The target is an HTH araC/xylS-type domain-containing protein from a Flavobacteriaceae bacterium.

Target sequence: MISKSQDVHILSSYDFHKSKNVKDKGRMNKIVQYTMLQFKQNIPLEEISQVVNLSKSGFCRYFKNSMKKNYMEFLYEIRVQYACKLILEKELGIKQISYEAGFNNLSAFSQIFKRLKGVTPNKYRKENSNRYL

Starting antibody Fv: VH: QVQLLQGGAGLLKPSETLSLTCAVYGGSLSDFFWSWIRQPPGKGLEWIGEIIGSSIIKYNPSLESRISISVDTSKNQVFLRVRFVTAADTAVYFCSGNKLGESYVNALDIWGQGTMVTVSS VL: DIVMTQSPLSLPVTPGEPASISCRSSQSLQLDDDNNLLVWYLQKPGQAPHLLIYLASKRESGVPGRFSGSGSGTDFTLKISRVEVEDVGVYYCMQSLDVPYTFGQGTKLEIK

This is the structural model for those sequences.
């Protein structure tokens, strides 16, 4: 189950120890688990907030206070990390990789990928492809 | 080398379902992305949707509630269905595609000859 | 939706003379430093469109060298250095950056 071990690796990049409240840890764990199962699909704030019985605005405040980033940024980090895995492990086109990772459009993928990785997806592939030569 | 043969009904009544086929010769469906495009008589082109690698489907949001794109890998065919047609759906319908490879090509270099679809008033 | 605007919409040309078609997008089509997702098609009378130029400037295999594409961001140009009778038809630009992919209105090139 190579994909399951890769998903666990993605999860290990997040610090779940910041909350001292047991109820907060359980709620955050549910958010993270739901997101890891569903990140390839659209996750509206309405959907994820209902998973943990919060209003949309209450969810946004809770998540930001707990994780020190908004939920959409967290989701993008997971998607980009998965996209990087696909770039390194497969000879898929960038269009296909962006959609496999759950992005809706190439422009959004390229912009968010560059913001998070410092380079565009094409440049990331070129730099890492040369590593194997 | 890849060739597309289009088929399906060309004359429909309002409220019927349009069903079109695109048979693919000389290539595997999963190695390409496939698109449907339509052109009303005397007018420009409208992108309907695409299927990428036989499993990822994107639709034009203006049509999304009425359309479906699917494949049959055993027959090497791509399908378009448009439900609840009206006279506004009268057009030439094209299937088209391009080989999946370097992502930044994202263009349509393989085209069927088109199927004229007329929806009576 | 990204709006694609072509000009002119009608382009009468004398054979042997150059032609130029403009395409403007409502948003930048630049994917990265080198790639603009702008495509040019020609639809000859009675035919399906066929690909001329992809990535704004790259000529598809088999397309004559008299066709060239240029531009970046929101402004793009297709040039024909010397028009031939076989070049008659409707030219479309298309953006392939974001769903829904959208076409310009078309430019009908015709012989004077």
């Amino acid at each position: 189950m190579i994909s399951k071990s890769q998903d666990v690796h993605i999860l290990s990049s997040y610090d779940f120890h910041k909350s001292k409240n047991v109820k907060d840890k359980g709620r955050m764990n549910k958010i993270v688990q739901y997101t890891m199962l569903q990140f390839k699909q659209n996750i509206p704030l309405e959907e994820i907030s209902q998973v943990v019985n919060l209003s949309k605005s209450g969810f946004c405040r809770y998540f930001k206070n707990s994780m020190k980033k908004n939920y959409m940024e967290f989701l993008y980090e997971i998607r980009v990390q998965y996209a990087c895995k696909l770039i390194l492990e497969k000879e898929l086109g960038i269009k296909q990789i962006s959609y496999e990772a759950g992005f809706n459009n190439l422009s959004a993928f390229s912009q968010i990928f560059k913001r998070l990785k410092g380079v565009t997806p094409n440049k990331y592939r070129k730099e890492n492809s040369n590593r194997y030569l | 080398q890849v060739q597309l043969l289009q088929g399906g009904a060309g004359l429909l009544k309002p409220s019927e379902t349009l069903s079109l086929t695109c048979a693919v010769y000389g290539g595997s469906l999963s190695d390409f992305f496939w698109s449907w495009i339509r052109q009303p008589p005397g007018k420009g082109l409208e992108w309907i949707g695409e299927i990428i690698g036989s499993s990822i489907i994107k639709y034009n949001p203006s049509l999304e509630s009425r359309i479906s794109i699917s494949v049959d890998t055993s027959k090497n065919q791509v399908f378009l269905r448009v439900r609840f047609v009206t006279a506004a759906d009268t057009a030439v319908y094209f299937c088209s595609g391009n080989k999946l490879g370097e992502s930044y090509v994202n263009a349509l270099d393989i085209w069927g000859q088109g199927t004229m679809v007329t929806v009576s008033s | 939706d990204i709006v694609m605007t072509q000009s002119p919409l009608s382009l009468p040309v004398t054979p042997g003379e150059p032609a130029s078609i403009s395409c403007r997008s409502s948003q930048s089509l630049q994917l990265d430093d080198d790639n603009n997702l702008l495509v040019w098609y020609l639809q000859k009378p009675g035919q399906a469109p066929h690909l001329l130029i992809y990535l704004a400037s790259k000529r598809e295999s088999g397309v004559p060298g008299r066709f060239s594409g240029s531009g970046s961001g929101t402004d793009f140009t297709l040039k024909i250095s010397r028009v031939e009778v076989e070049d008659v038809g409707v030219y479309y630009c298309m953006q392939s950056l974001d769903v829904p992919y959208t076409f310009g209105q078309g430019t009908k090139l015709e012989i004077k």

The structures and binding effects described here are a computational model's best guesses, and none was measured.

The first candidate changed H:Gly101 to Thr in CDR-H3 (H: and L: mark the antibody's heavy and light chains, each numbered sequentially, and unprefixed residues are the target's). The glycine made a backbone-to-backbone hydrogen bond with Gly93. Predicted binding was essentially unchanged, and the starting design remained the baseline. Threonine kept the bond, which needs no particular side chain, while neighbouring H:Glu102 came close to the like-charged Glu91.

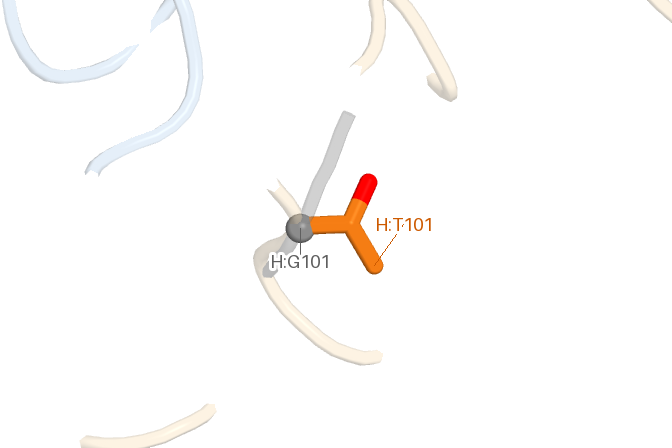
H:Gly101 to Thr, with the old side chain in gray and the new in orange; target residues, blue in these close-ups, are too distant to appear here. Throughout, dashed lines are the polar contacts of just the one model drawn; some don't hold up in repeat predictions, and the text doesn't count them.

In CDR-L1, the next candidate mutated L:Leu31 to Asp. The leucine lay against Leu106 and Ser110, and its backbone hydrogen-bonded to Ser110. The result was a large predicted loss, and the model could no longer place the antibody reliably. A short, charged side chain is probably a poor partner for Leu106, since it gives up water without gaining much hydrophobic contact.

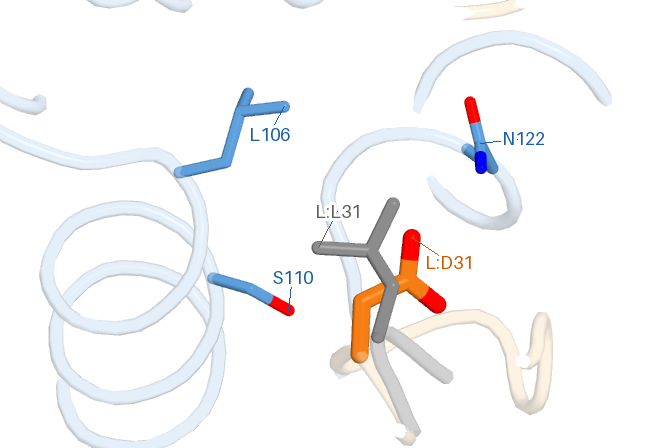
L:Leu31 to Asp, overlaid on the baseline pose, with Leu106, Ser110 and Asn122.

L:Asp98 to His altered a CDR-L3 residue that rested on Asn105 and hydrogen-bonded to both the backbone and side chain of Ser107. This candidate was predicted to bind far more weakly, with no dependable docked structure. Aspartate is well shaped to accept hydrogen bonds near the start of a helix, where Ser107 sits, and the bulkier ring presumably could not copy that geometry.

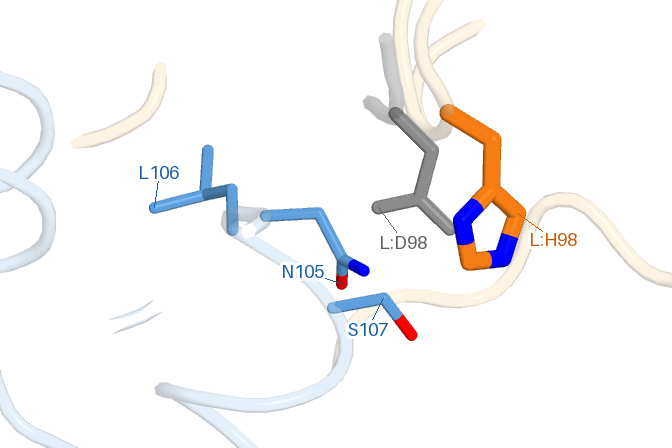
L:Asp98 to His beside Asn105, Leu106 and Ser107.

Then came H:Phe33 to Val in CDR-H1, where the phenylalanine only grazed Lys95. Predicted binding was weaker, and the binding mode became uncertain. So light a contact hardly explains the loss, although the ring may also have supported the neighbouring loops.

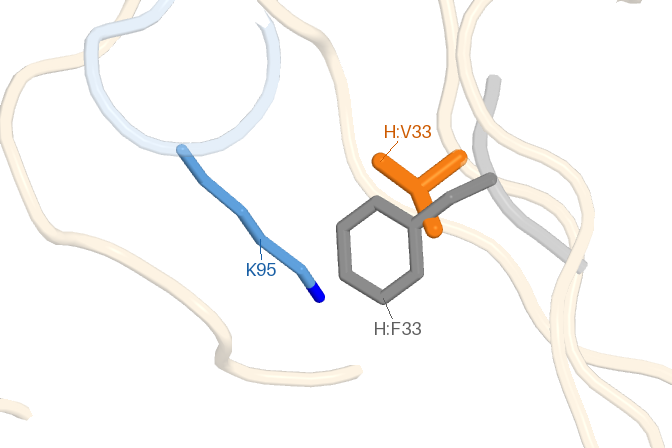
H:Phe33 to Val near Lys95.

Another candidate combined H:Ser103 to Gln with L:Leu31 to His. The serine, in CDR-H3, brushed Ile94 and Asn122, while the leucine sat on Leu106 and Ser110. Together the mutations were predicted to be damaging, and the complex was too poorly defined to show new contacts. Losing the leucine's nonpolar surface was a plausible cause, but the two effects could not be separated.

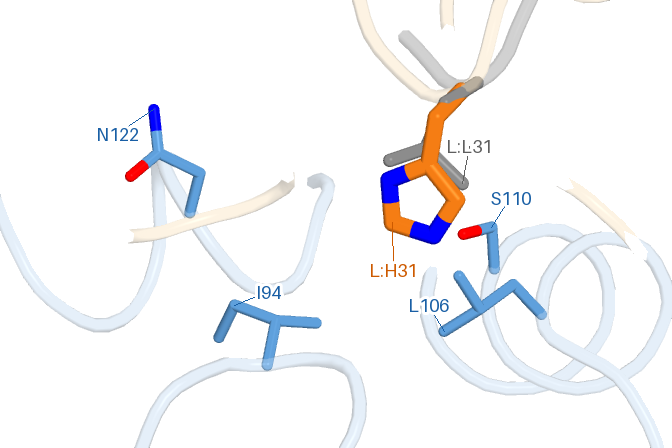
L:Leu31 to His with Ile94, Leu106, Ser110 and Asn122.

H:Ile56 to Val was paired with L:Leu31 to Glu. The isoleucine, in CDR-H2, leaned on Tyr99 and Glu100, and the leucine covered Leu106 and Ser110. A large predicted loss followed, without a trustworthy pose. Valine removes only one carbon, so suspicion fell mainly on putting an acid beside Leu106 again, though either mutation could have contributed.

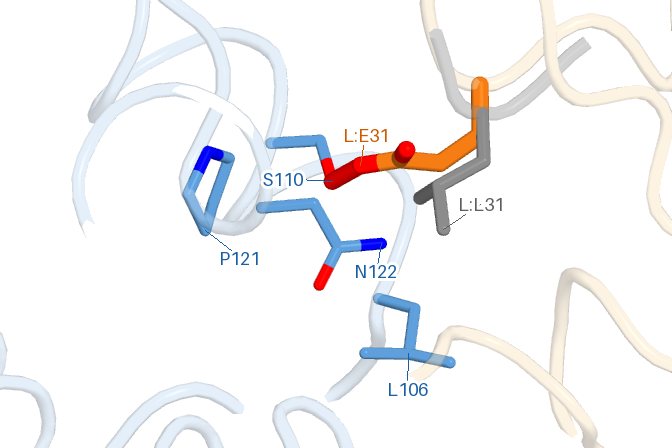
L:Leu31 to Glu with Leu106, Ser110, Pro121 and Asn122.

Within the light chain, L:Leu31 to Ser was tried together with L:Ser96 to Leu. Both original residues reached Leu106, the leucine packing against it and the CDR-L3 serine just skimming it. Predicted binding was much weaker, and the model did not settle on an arrangement. The new leucine evidently could not stand in for the old one, and it may have crowded the site itself.

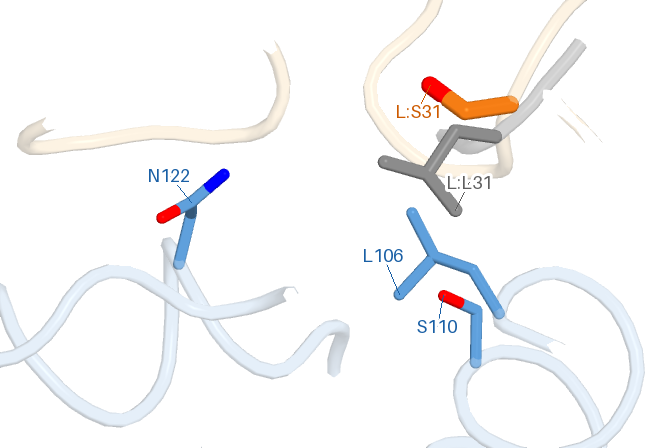
L:Leu31 to Ser with Leu106, Ser110 and Asn122.

Two heavy-chain mutations followed, H:Lys58 to Val and H:Gly101 to Tyr. The CDR-H2 lysine lay along Tyr99, and the glycine made its backbone bond to Gly93. The pair was predicted to be highly damaging, leaving the antibody's position unclear. Valine may have been too short to reach Tyr99, or tyrosine too large for a close approach to Gly93.

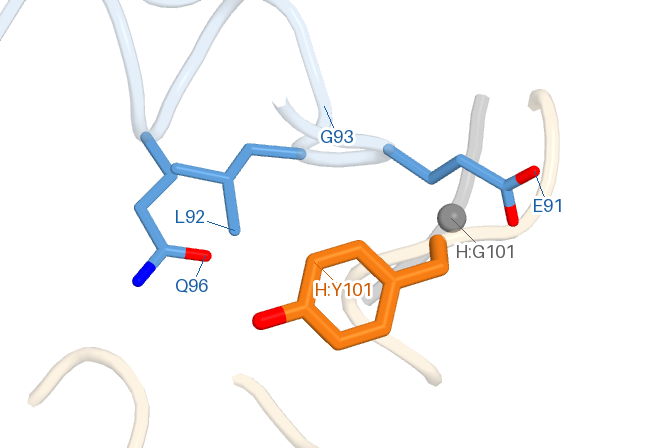
H:Gly101 to Tyr, overlaid on the baseline pose, with Glu91, Leu92, Gly93 and Gln96.

H:Val105 to Asp changed a CDR-H3 residue that had no consistent contact with the target. This gave a predicted gain, and the candidate became the baseline. The aspartate made no consistent contact either, so direct interactions did not explain the result. It may have favored a useful loop shape, or added long-range attraction to a lysine-rich target.

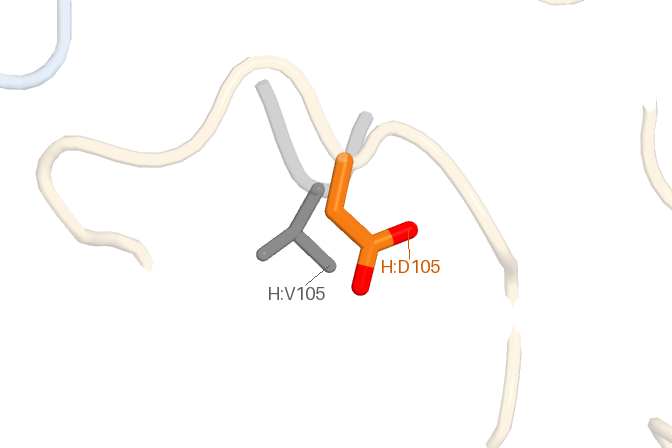
H:Val105 to Asp, with no target residue near enough to draw.

With H:Asp105 carried forward, the next mutation was L:Asp33 to Glu, at a CDR-L1 position that stood clear of the target. It was predicted to be tolerated but brought no advantage, so it was not kept. The glutamate also stayed clear, and an extra methylene with the same charge probably mattered little there.

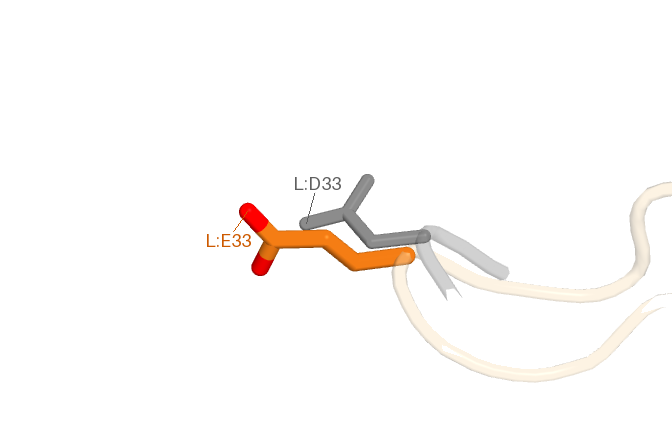
L:Asp33 to Glu, with no target residue near enough to draw.

H:Ile56 to Tyr and H:Gly101 to Leu enlarged both the residue resting on Tyr99 and Glu100 and the one bonded to Gly93. The candidate was predicted to bind more weakly. The tyrosine kept the isoleucine's partners, whereas the leucine packed against Glu91 and Leu92 and lost the backbone bond. Since threonine had preserved that bond, a larger side chain may have displaced the loop, although the tyrosine could share the blame.

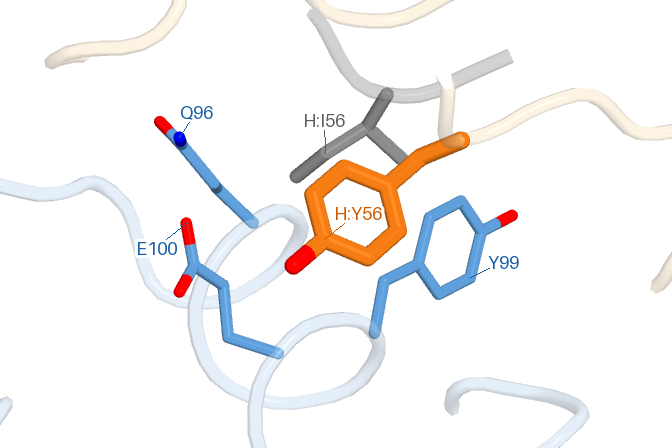
H:Ile56 to Tyr with Gln96, Tyr99 and Glu100.

L:Leu31 to Asp was then repeated on the new baseline, where the leucine still touched Leu106 and Ser110 but lacked the backbone hydrogen bond. Once more the predicted loss was large and the docking unreliable. This suggested that the leucine's side-chain packing mattered in its own right.

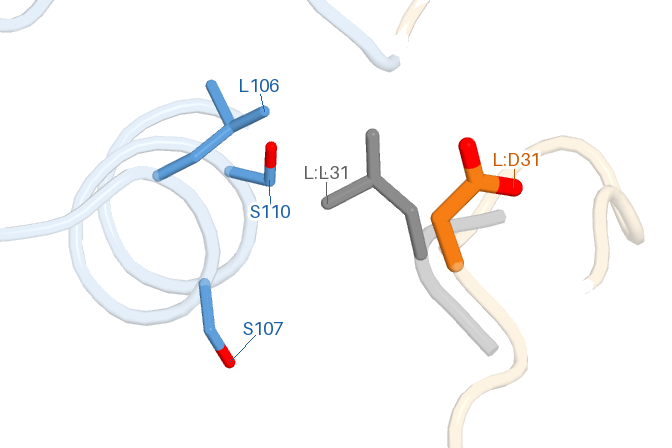
L:Leu31 to Asp with Leu106, Ser107 and Ser110.

In CDR-H3, H:Leu100 to Arg was combined with H:Tyr104 to His. The leucine had only a glancing contact with Gln96, and the tyrosine now lay against Ile94 and Asn122. Predicted binding stayed about level, and the baseline stood. The arginine hydrogen-bonded to Gln96, while the histidine lost steady contact with the target. Elsewhere, H:Glu102 formed a salt bridge with Arg125 and L:Asp32 a hydrogen bond to Asn122. These polar additions may simply have offset the lost packing.

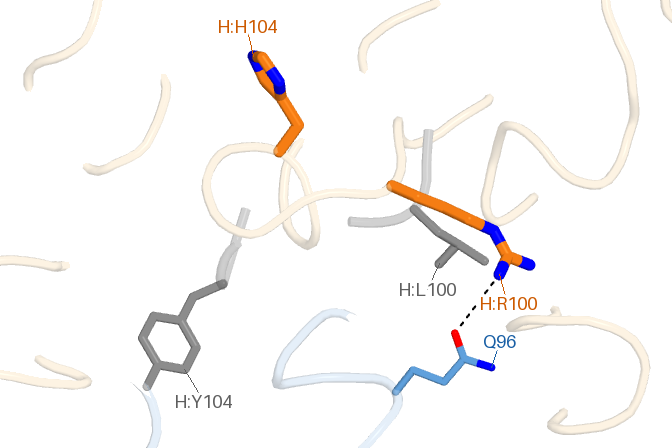
H:Tyr104 to His and H:Leu100 to Arg with Gln96, the baseline antibody overlaid on the candidate's pose.

A single mutation, H:Tyr104 to Gln, replaced the same ring on Ile94 and Asn122. It too was predicted to be tolerated, and was not adopted. Glutamine kept both partners and added a hydrogen bond to the Ile94 backbone. L:Asp32 again bonded to Asn122, but L:Leu31 slipped off Ser110. The position apparently did not require an aromatic residue.

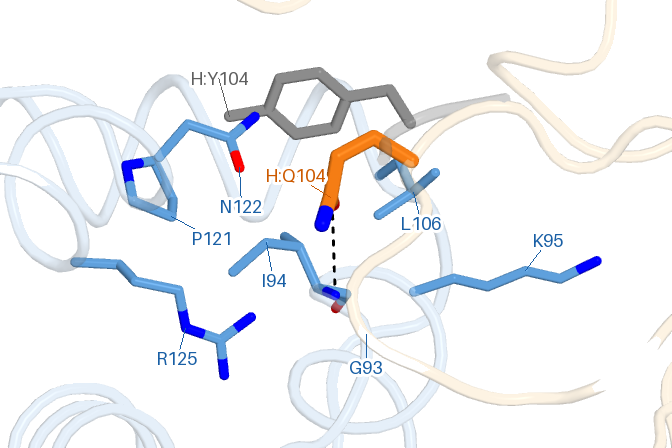
H:Tyr104 to Gln among Gly93, Ile94, Lys95, Leu106, Pro121, Asn122 and Arg125.

H:Lys58 to Phe put a ring in place of the lysine lying along Tyr99. Predicted binding was far weaker, and no convincing complex emerged. Both phenylalanine and the valine tried earlier lack lysine's charge and its long, flexible chain, so either feature may have been needed.

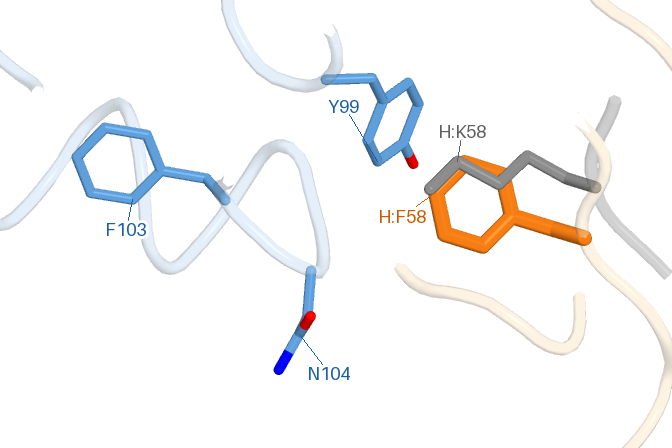
H:Lys58 to Phe near Tyr99, Phe103 and Asn104.

L:Leu31 to His was next tested alone, replacing the leucine on Leu106 and Ser110. It was predicted to be severely damaging, with the antibody's placement again in doubt. Histidine was thus sufficient for a predicted loss on this baseline, probably because a flat, polar ring fits against Leu106 less well than a branched aliphatic chain.

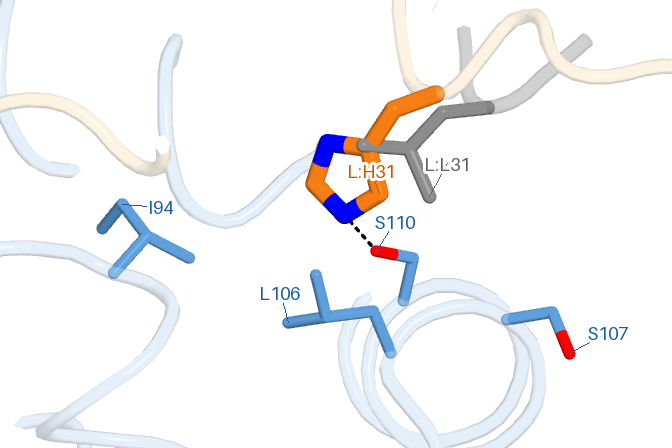
L:Leu31 to His with Ile94, Leu106, Ser107 and Ser110.

H:Ser103 to Trp was combined with L:Asp98 to Asn. In this baseline the serine had no lasting target contact, while the aspartate rested on Asn105 and hydrogen-bonded to Ser107. The candidate was predicted to bind much more tightly and became the baseline. The tryptophan nestled among Ile87, Gly93, Ile94, Ile97, Pro121, Asn122 and Arg125, making a backbone-to-backbone hydrogen bond with Ile94 and a hydrogen bond to Asn122. The asparagine, nearly identical to aspartate in shape, preserved the old contacts. Nearby, H:Tyr104 left Ile94 and hydrogen-bonded to Asn122, L:Leu31 gained contact with Ile94, and H:Asn106 lost its hydrogen bond to Lys95. Filling a largely hydrophobic pocket with the indole was the likeliest source of the predicted gain, although neither mutation was tested alone.

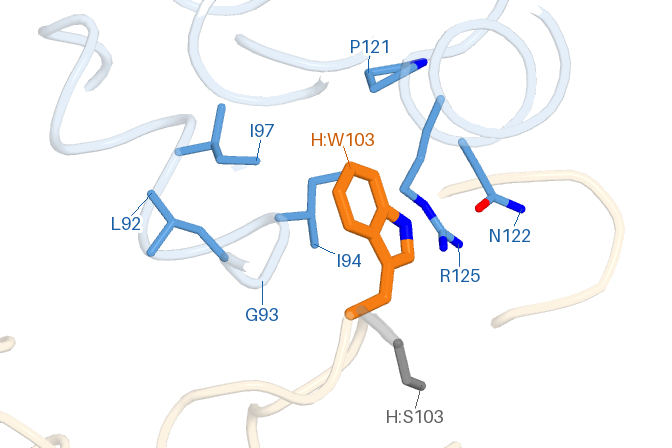
H:Ser103 to Trp among Leu92, Gly93, Ile94, Ile97, Pro121, Asn122 and Arg125.

That candidate was the best of the run, carrying H:Val105 to Asp, H:Ser103 to Trp and L:Asp98 to Asn. Its predicted binding was far stronger than the starting design's, though the modelled interface was only moderately certain.

Final antibody Fv: VH: QVQLLQGGAGLLKPSETLSLTCAVYGGSLSDFFWSWIRQPPGKGLEWIGEIIGSSIIKYNPSLESRISISVDTSKNQVFLRVRFVTAADTAVYFCSGNKLGEWYDNALDIWGQGTMVTVSS VL: DIVMTQSPLSLPVTPGEPASISCRSSQSLQLDDDNNLLVWYLQKPGQAPHLLIYLASKRESGVPGRFSGSGSGTDFTLKISRVEVEDVGVYYCMQSLNVPYTFGQGTKLEIK

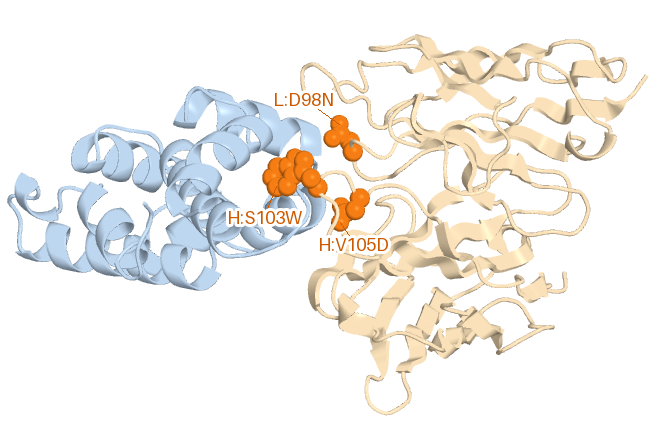
The final complex, with the target in pale blue, the antibody in pale orange and the mutated side chains as orange spheres.

For this target, the predictions favored hydrophobic side chains on either side of Ile94: tryptophan at H:103, reaching toward Ile87, Ile97 and Pro121, and leucine at L:31, against Leu106 and Ser110. They also favored a compact hydrogen-bonding residue, Asn or Asp, at L:98 beside Ser107. Along the helix from Lys95 to Glu100, the best design kept a salt bridge from H:Glu50 to Lys95 and packing from H:Phe33, H:Ile52, H:Ile56 and H:Lys58, with L:Tyr101 hydrogen-bonded to Tyr99. Aspartate at H:105 was predicted to be advantageous without steady contact, and H:104 and L:33 left some latitude. The predictions argued against polar or charged residues at L:31, histidine at L:98, valine at H:33 and replacing H:Lys58, and, less certainly, against bulky side chains at H:101.